# Substitutions in a minibinder against a Pseudidiomarina DUF3718 domain-containing protein

The target was a DUF3718 domain-containing protein from Pseudidiomarina.

Target sequence: MLFWGSKSTSALAIVFISFVLMSYTAPSHAQYRANGDDLALLFCSYVQANDSTGFRNALRDLRLRLRDIYPRVRCNGSSMIQFSASSNAYDIGRFIAHSVLIDDLYSSGDIAWVKNQEPTHPIAEVVRARSQAARSDR

Starting minibinder: MKLKKLVPRYIGRILRRSKNPKKARKPLKNLINFIISNGVSEEEAKSALRSIYLRYLKESGVSKKKIKKQAKKLNKLLD

Predicted structure:
């Protein structure tokens, strides 16, 4: 009766933990944003799941506002709005698109992103409406 | 604003609500699925999440007895 891979399991676990931990560290900052990857892991997981209620509950439980995290969270390089679209996460994607500050839609690249989306895309539609409303107020 | 160690702190909050395991399992499943989507197996994702939480407890000075108890709670929810 041979136990395979106890050493291999240990080695794979070490390598795996290192990869996951490396994914958690933000490459763009050190001490101030040492917890930036923690933000992405938590909130991107809700976006991917289309769990709008869970997302709002997590913000409330952690005493965070969407404006506190939106500019800082990247999900595989995309904004949370863009990631919601690629995840077909329409409920949470529309919620975020309605709720983000207009300046953050610009600075996060979301206004540029909508130019490449179908006119009827459910999330892009909200971003366009926000942009159009902001121009009309001028 | 307390942004450091958000994931293990949030796991701790989930585990304190473990009287209703259905409410605890959904956020853990979301985390697992996101980690899987980054190119690892389900068992590797579960192992990573355990390591994140248990390392946090160890670094926070939690006793070995309490760490073992919390590991059992987390494992039950990850099943």
């Amino acid at each position: 009766m041979l136990f395979w891979g106890s050493k291999s399991t240990s080695a794979l676990a070490i390598v795996f933990i290192s990869f996951v931990l490396m994914s958690y560290t933000a490459p763009s900052h050190a001490q101030y944003r040492a917890n930036g990857d923690d933000l992405a892991l938590l909130f991107c997981s809700y976006v991917q799941a289309n769990d709008s209620t869970g997302f709002r509950n997590a913000l409330r439980d952690l005493r965070l506002r969407l404006r506190d995290i939106y500019p800082r969270v990247r999900c595989n390089g995309s904004s949370m709005i863009q990631f919601s679209a690629s995840s077909n996460a329409y409920d949470i994607g529309r919620f975020i698109a309605h709720s983000v500050l207009i300046d953050d839609l610009y600075s996060s690249g979301d206004i540029a992103w909508v130019k490449n989306q179908e006119p009827t895309h459910p999330i892009a539609e909200v971003v366009r409406a926000r942009s159009q409303a902001a121009r009309s107020d001028r | 604003m307390k942004l450091k160690k958000l994931v293990p702190r949030y796991i701790g909050r989930i585990l304190r609500r473990s009287k209703n395991p259905k409410k605890a399992r959904k956020p853990l499943k979301n985390l697992i699925n996101f980690i899987i989507s980054n190119g690892v197996s389900e068992e590797e994702a579960k192992s990573a999440l355990r390591s994140i939480y248990l390392r946090y407890l160890k670094e926070s000075g939690v006793s070995k007895k309490k760490i073992k108890k919390q590991a059992k709670k987390l494992n039950k929810l990850l099943d």

All structures and binding effects here were computed, and it would take experiments to confirm them.

## R13->P/R17->Y

R13->P/R17->Y gave a large predicted loss against the starting design. Binder R13 had hydrogen bonded to the backbone of target D61, and binder R17 had formed a salt bridge with that aspartate. The mutant could not be placed reliably. Both positive charges were gone, and proline may also have disrupted helix 1.

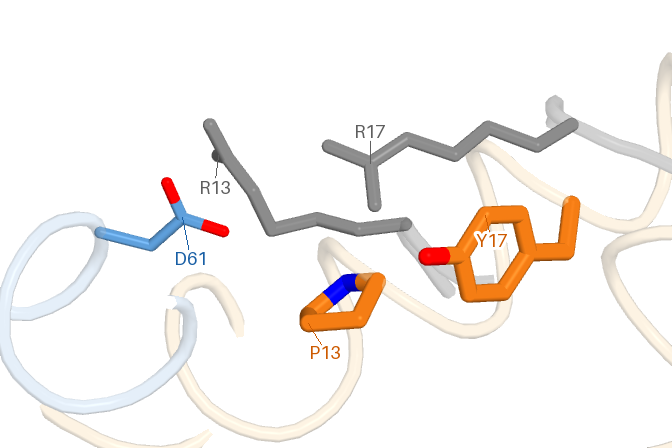
R13->P/R17->Y beside target D61, with old side chains in gray, new ones in orange and target residues in blue. Each close-up shows one of several predicted models, with close polar atoms joined by dashes; the text counts only contacts that most of the models share.

## M1->K/P27->Y/N38->Q

M1->K/P27->Y/N38->Q was expected to reduce affinity sharply. Binder M1 had rested against target L64 and D68, while binder P27 and N38 had grazed target Y46 and N76, respectively. No dependable complex emerged, leaving the responsible substitution unknown.

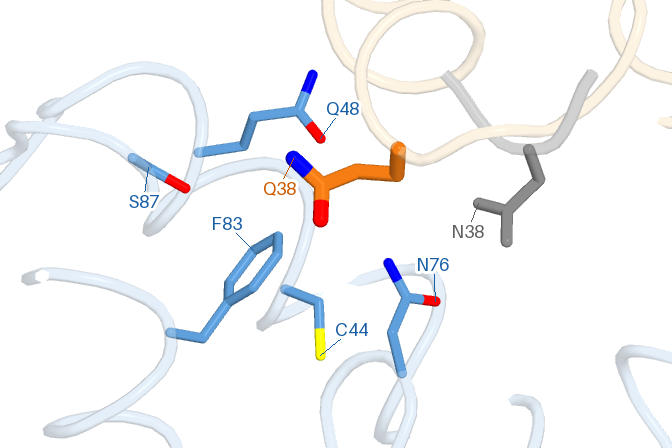
N38->Q overlaid on the earlier pose, near target Q48, N76 and F83.

## Y10->I/F34->I

The Y10->I/F34->I mutant was predicted to bind far more weakly. Binder Y10 had lain against target L42, A58 and L62 and hydrogen bonded to Y46. Binder F34 had covered target L41, C44, S45, Q48 and F83. Isoleucine may be too short to replace these broad rings, though there was no trustworthy pose to inspect.

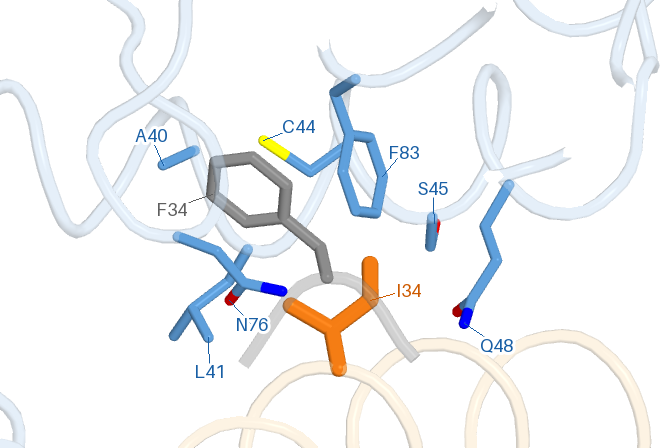
F34->I among target L41, C44, S45, Q48 and F83.

## Y10->N/A48->Q

A large predicted loss followed Y10->N/A48->Q. The small, polar asparagine kept only target L42 of the tyrosine's partners, while the new glutamine brushed target A30, Q31 and R33. The binder shifted, and its M1, L3 and S37 lost contact with target D68, L64 and Q48, respectively.

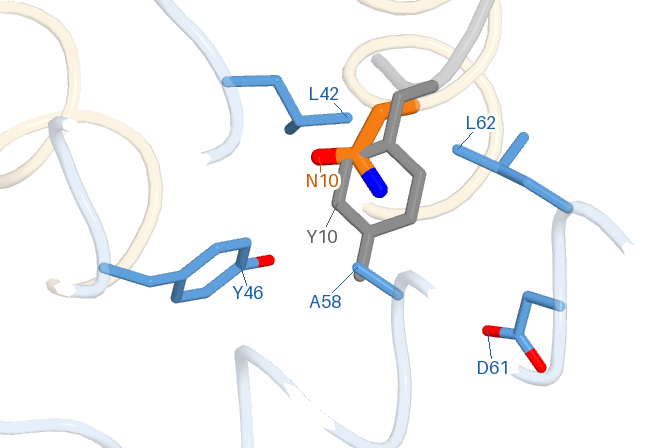
Y10->N with target L42, Y46, A58 and L62.

## Y10->W/I35->A/E44->K

Y10->W/I35->A/E44->K was expected to reduce affinity greatly. Tryptophan still hydrogen bonded to target Y46 but no longer reached L62, and the binder moved. Alanine gave up binder I35's contact with target L41, while binder position 44 had no steady partner either way. The bulkier ring, the lost hydrophobic contact or both could have been responsible.

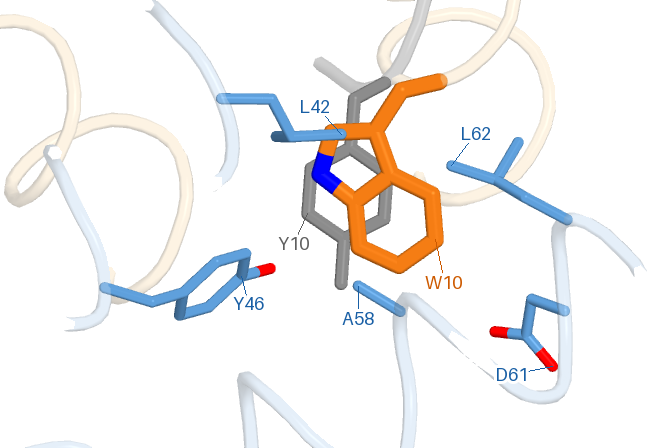
Y10->W with target L42, Y46, A58, D61 and L62.

## K4->Y/K23->R/N30->H

K4->Y/K23->R/N30->H produced a predicted gain and became the working design. Histidine retained the asparagine's contacts with target S45 and A49 and its hydrogen bond to D51, and added packing against Y46 and D51. Binder Y4 only skimmed target D38, and binder R23 had no steady partner. A polar ring covering more surface was the likeliest explanation, although it was not tested alone.

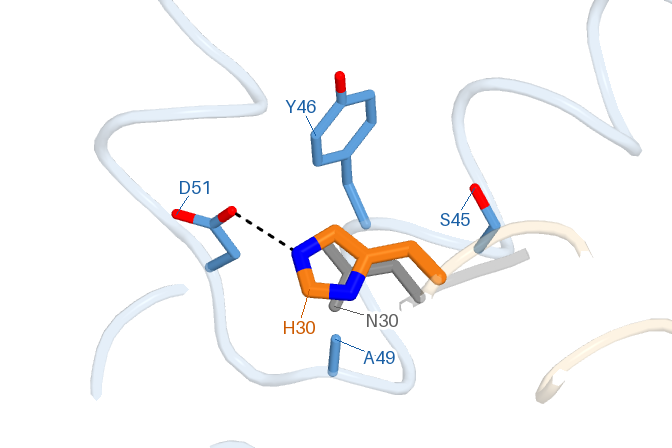
N30->H beside target S45, Y46, A49 and D51.

## R17->Y/L31->R/N38->V

With R17->Y/L31->R/N38->V, binding was predicted to be far weaker than for the new working design. No reliable pose was found. Binder L31 had sat against target L41 and L42, a greasy surface probably ill suited to arginine's charge, and tyrosine could not reproduce binder R17's salt bridge to target D61.

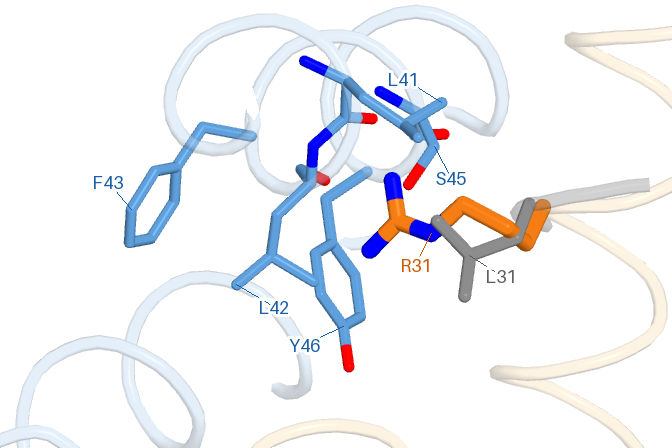
L31->R overlaid on the earlier pose, near target L41, L42 and S45.

## Y10->L/L15->I/P27->A

Y10->L/L15->I/P27->A brought a large predicted loss. Leucine at binder position 10 reached only target L42 and had no hydroxyl to offer Y46. The pose changed, separating binder I35 from target L41. Contacts at the other two substituted sites hardly changed, although effects on the binder's fold remained possible.

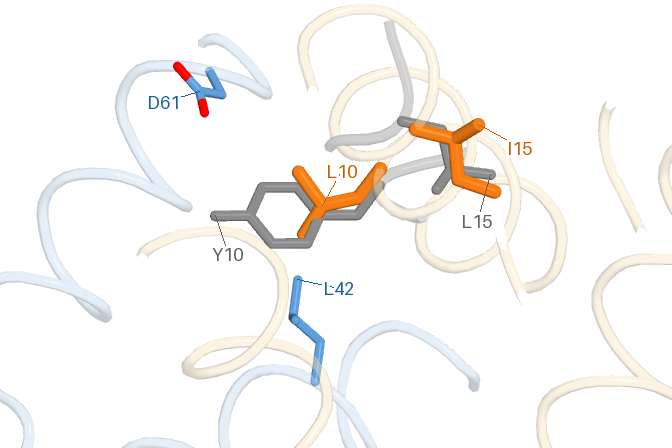
Y10->L/L15->I with target L42 and D61, the old binder overlaid on the new pose.

## S37->N/S51->F

The S37->N/S51->F mutant was predicted to bind more weakly. Asparagine preserved the hydrogen bond to target Q48 and added packing there, while phenylalanine lost the serine's faint contact with target R33. The binder shifted, but these local contacts did not readily explain the result.

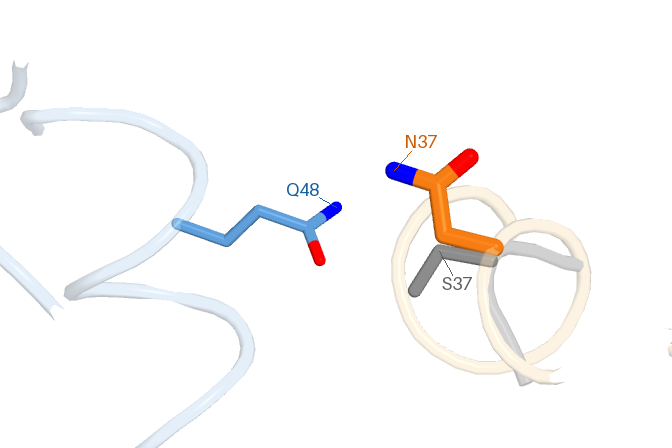
S37->N beside target Q48, the old binder overlaid on the new pose.

## P8->D/R17->K

P8->D/R17->K was expected to reduce affinity substantially. Lysine kept the charge but only grazed target D61. Binder K5, L6 and V7 all lost their interactions with target D38 as the pose moved. Binder P8 had been close to that aspartate, so placing another negative charge there may have pushed the segment away.

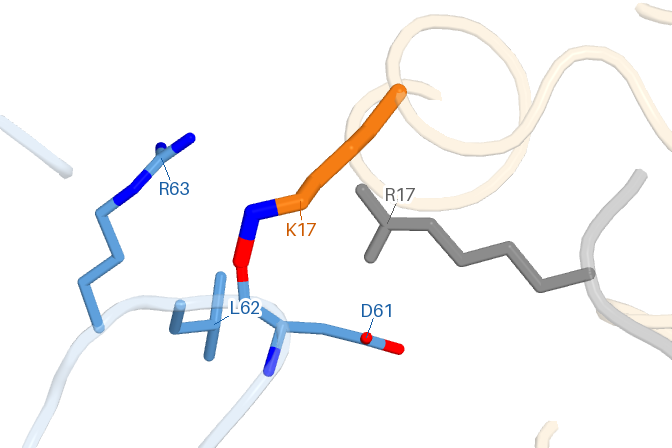
R17->K near target D61, L62 and R63, the old binder overlaid on the new pose.

## V7->F/E44->R

For V7->F/E44->R, the predicted loss was large. Phenylalanine kept the valine's contacts with target D38 and L41 but lost L42, and the backbone hydrogen bond from binder L6 to target D38 disappeared. Binder position 44 remained peripheral, suggesting that the ring fitted poorly where a compact valine had been.

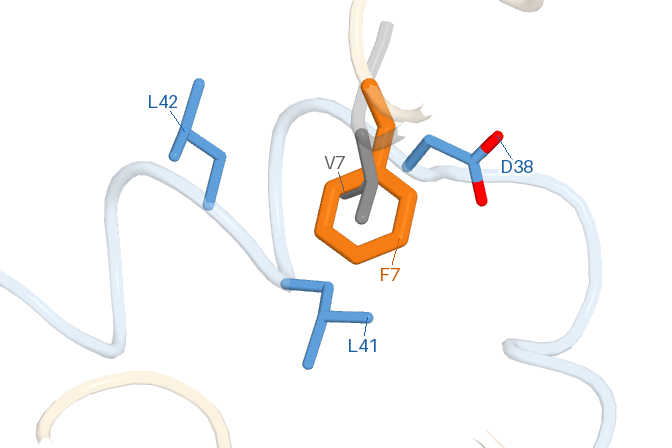
V7->F against target D38, L41 and L42.

## L3->F/K26->R

L3->F/K26->R was expected to enhance affinity and was carried forward. Where leucine had touched target L64, phenylalanine also reached L39 and R72. Arginine turned the lysine's marginal contact with target D51 into a salt bridge, and binder K2 settled against target L64. Wider packing, charge pairing or both may have outweighed a lost backbone hydrogen bond from binder K5 to target D38.

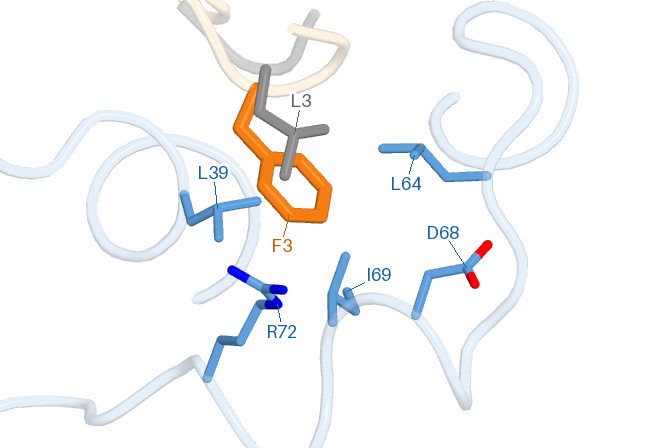
L3->F among target L39, L64, D68, I69 and R72.

## H30->N/L31->M/I52->Q

H30->N/L31->M/I52->Q led to a large predicted loss. In a shifted pose, asparagine merely brushed target Q48, abandoning the histidine's site at S45, Y46, A49 and D51. Neither binder M31 nor Q52 held a steady contact. Undoing the histidine plausibly contributed, but the three effects could not be separated.

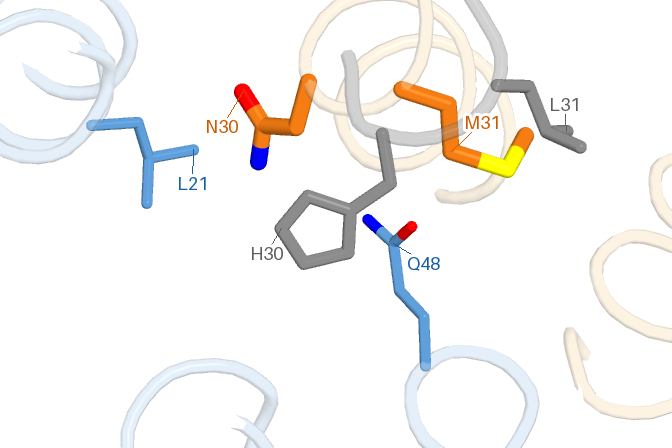
H30->N/L31->M with target L21 and Q48, the old binder overlaid on the new pose.

## Y10->T/L31->A/I35->V

The Y10->T/L31->A/I35->V mutant was predicted to bind much more weakly. All three side chains shrank, which probably left too little hydrophobic bulk to hold the pose. Threonine lost target Y46, A58 and L62, and binder positions 31 and 35 both released target L41. Binder F3 also left target L39 and L64, and new salt bridges elsewhere did not compensate.

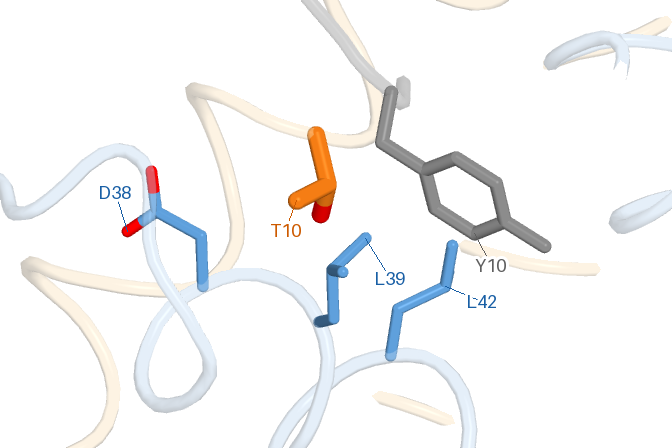
Y10->T near target D38, L39 and L42, the old binder overlaid on the new pose.

## L31->M/I35->M/S60->E

L31->M/I35->M/S60->E was predicted to bind more tightly and became the working design. Both methionines lay against target L41, while binder E60 had no steady target contact. Flexible side chains may have fitted that leucine better, but the contacts did not explain the gain, since binder position 31 lost target L42 and binder L6 lost target L39. The earlier loss involving L31->M evidently depended on its accompanying substitutions.

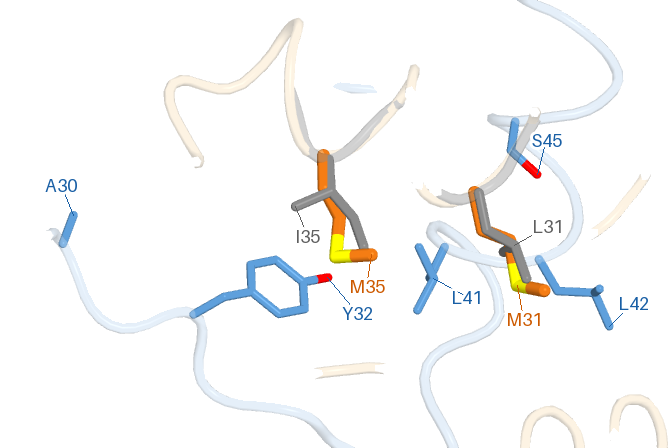
L31->M/I35->M with target Y32, L41, L42 and S45.

## F3->N/L6->S/Y10->S

F3->N/L6->S/Y10->S left predicted affinity about unchanged, so the working design stayed. Asparagine lost the phenylalanine's contacts, and binder S10 kept only target L42. However, the binder repositioned: its S6 hydrogen bonded to the backbone and side chain of target D38, and its Y4 met target L39 and L64 and hydrogen bonded to R72. These interactions may have offset the two missing rings.

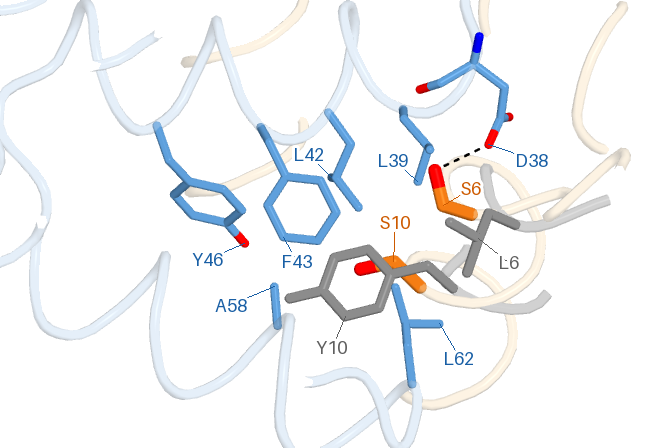
L6->S/Y10->S with target D38, L39, L42, Y46 and L62.

## The final design and what the predictions favored

The best design combined L3->F/K4->Y/K23->R/K26->R/N30->H/L31->M/I35->M/S60->E, for a large predicted gain over the start and a confidently modelled interface.

Final sequence: MKFYKLVPRYIGRILRRSKNPKRARRPLKHMINFMISNGVSEEEAKSALRSIYLRYLKEEGVSKKKIKKQAKKLNKLLD

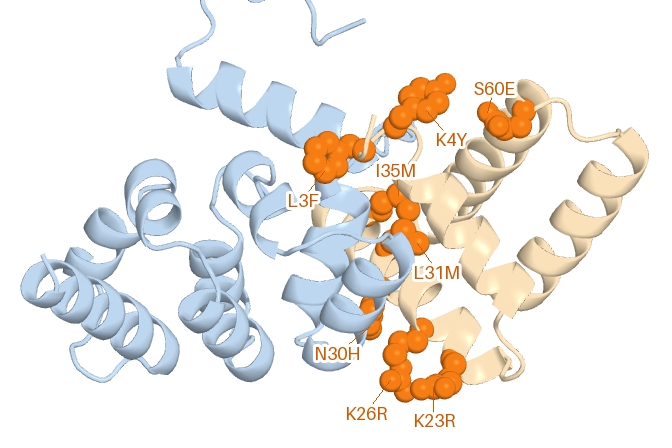
The final complex, with the target in pale blue, the binder in pale orange and side chains that differ from the start as orange spheres.

The predictions favored hydrophobic coverage of the target's leucines. Binder F3 covered target L39, binder L6 met target L62 and L64, and binder V7, M31, F34 and M35 gathered around target L41. Tyrosine suited binder position 10, spanning target L42, A58 and L62 while hydrogen bonding to Y46. Every mutant replacing it fared much worse, except one that found new contacts through binder Y4 and S6.

Around this core, the favored design offered polar partners: binder H30 for target D51, binder S37 for target Q48, binder R13 for target D61 and binder K2 for target D68. The salt bridges seen earlier from binder R17 and R26 were not among the final contacts, so their importance was less certain.

The predictions argued against an acid at binder position 8, a bulky ring at 7, a charge at 31, proline at 13, and smaller side chains at 31, 34 or 35. Each of these came with other substitutions, so the individual warnings remain inferences.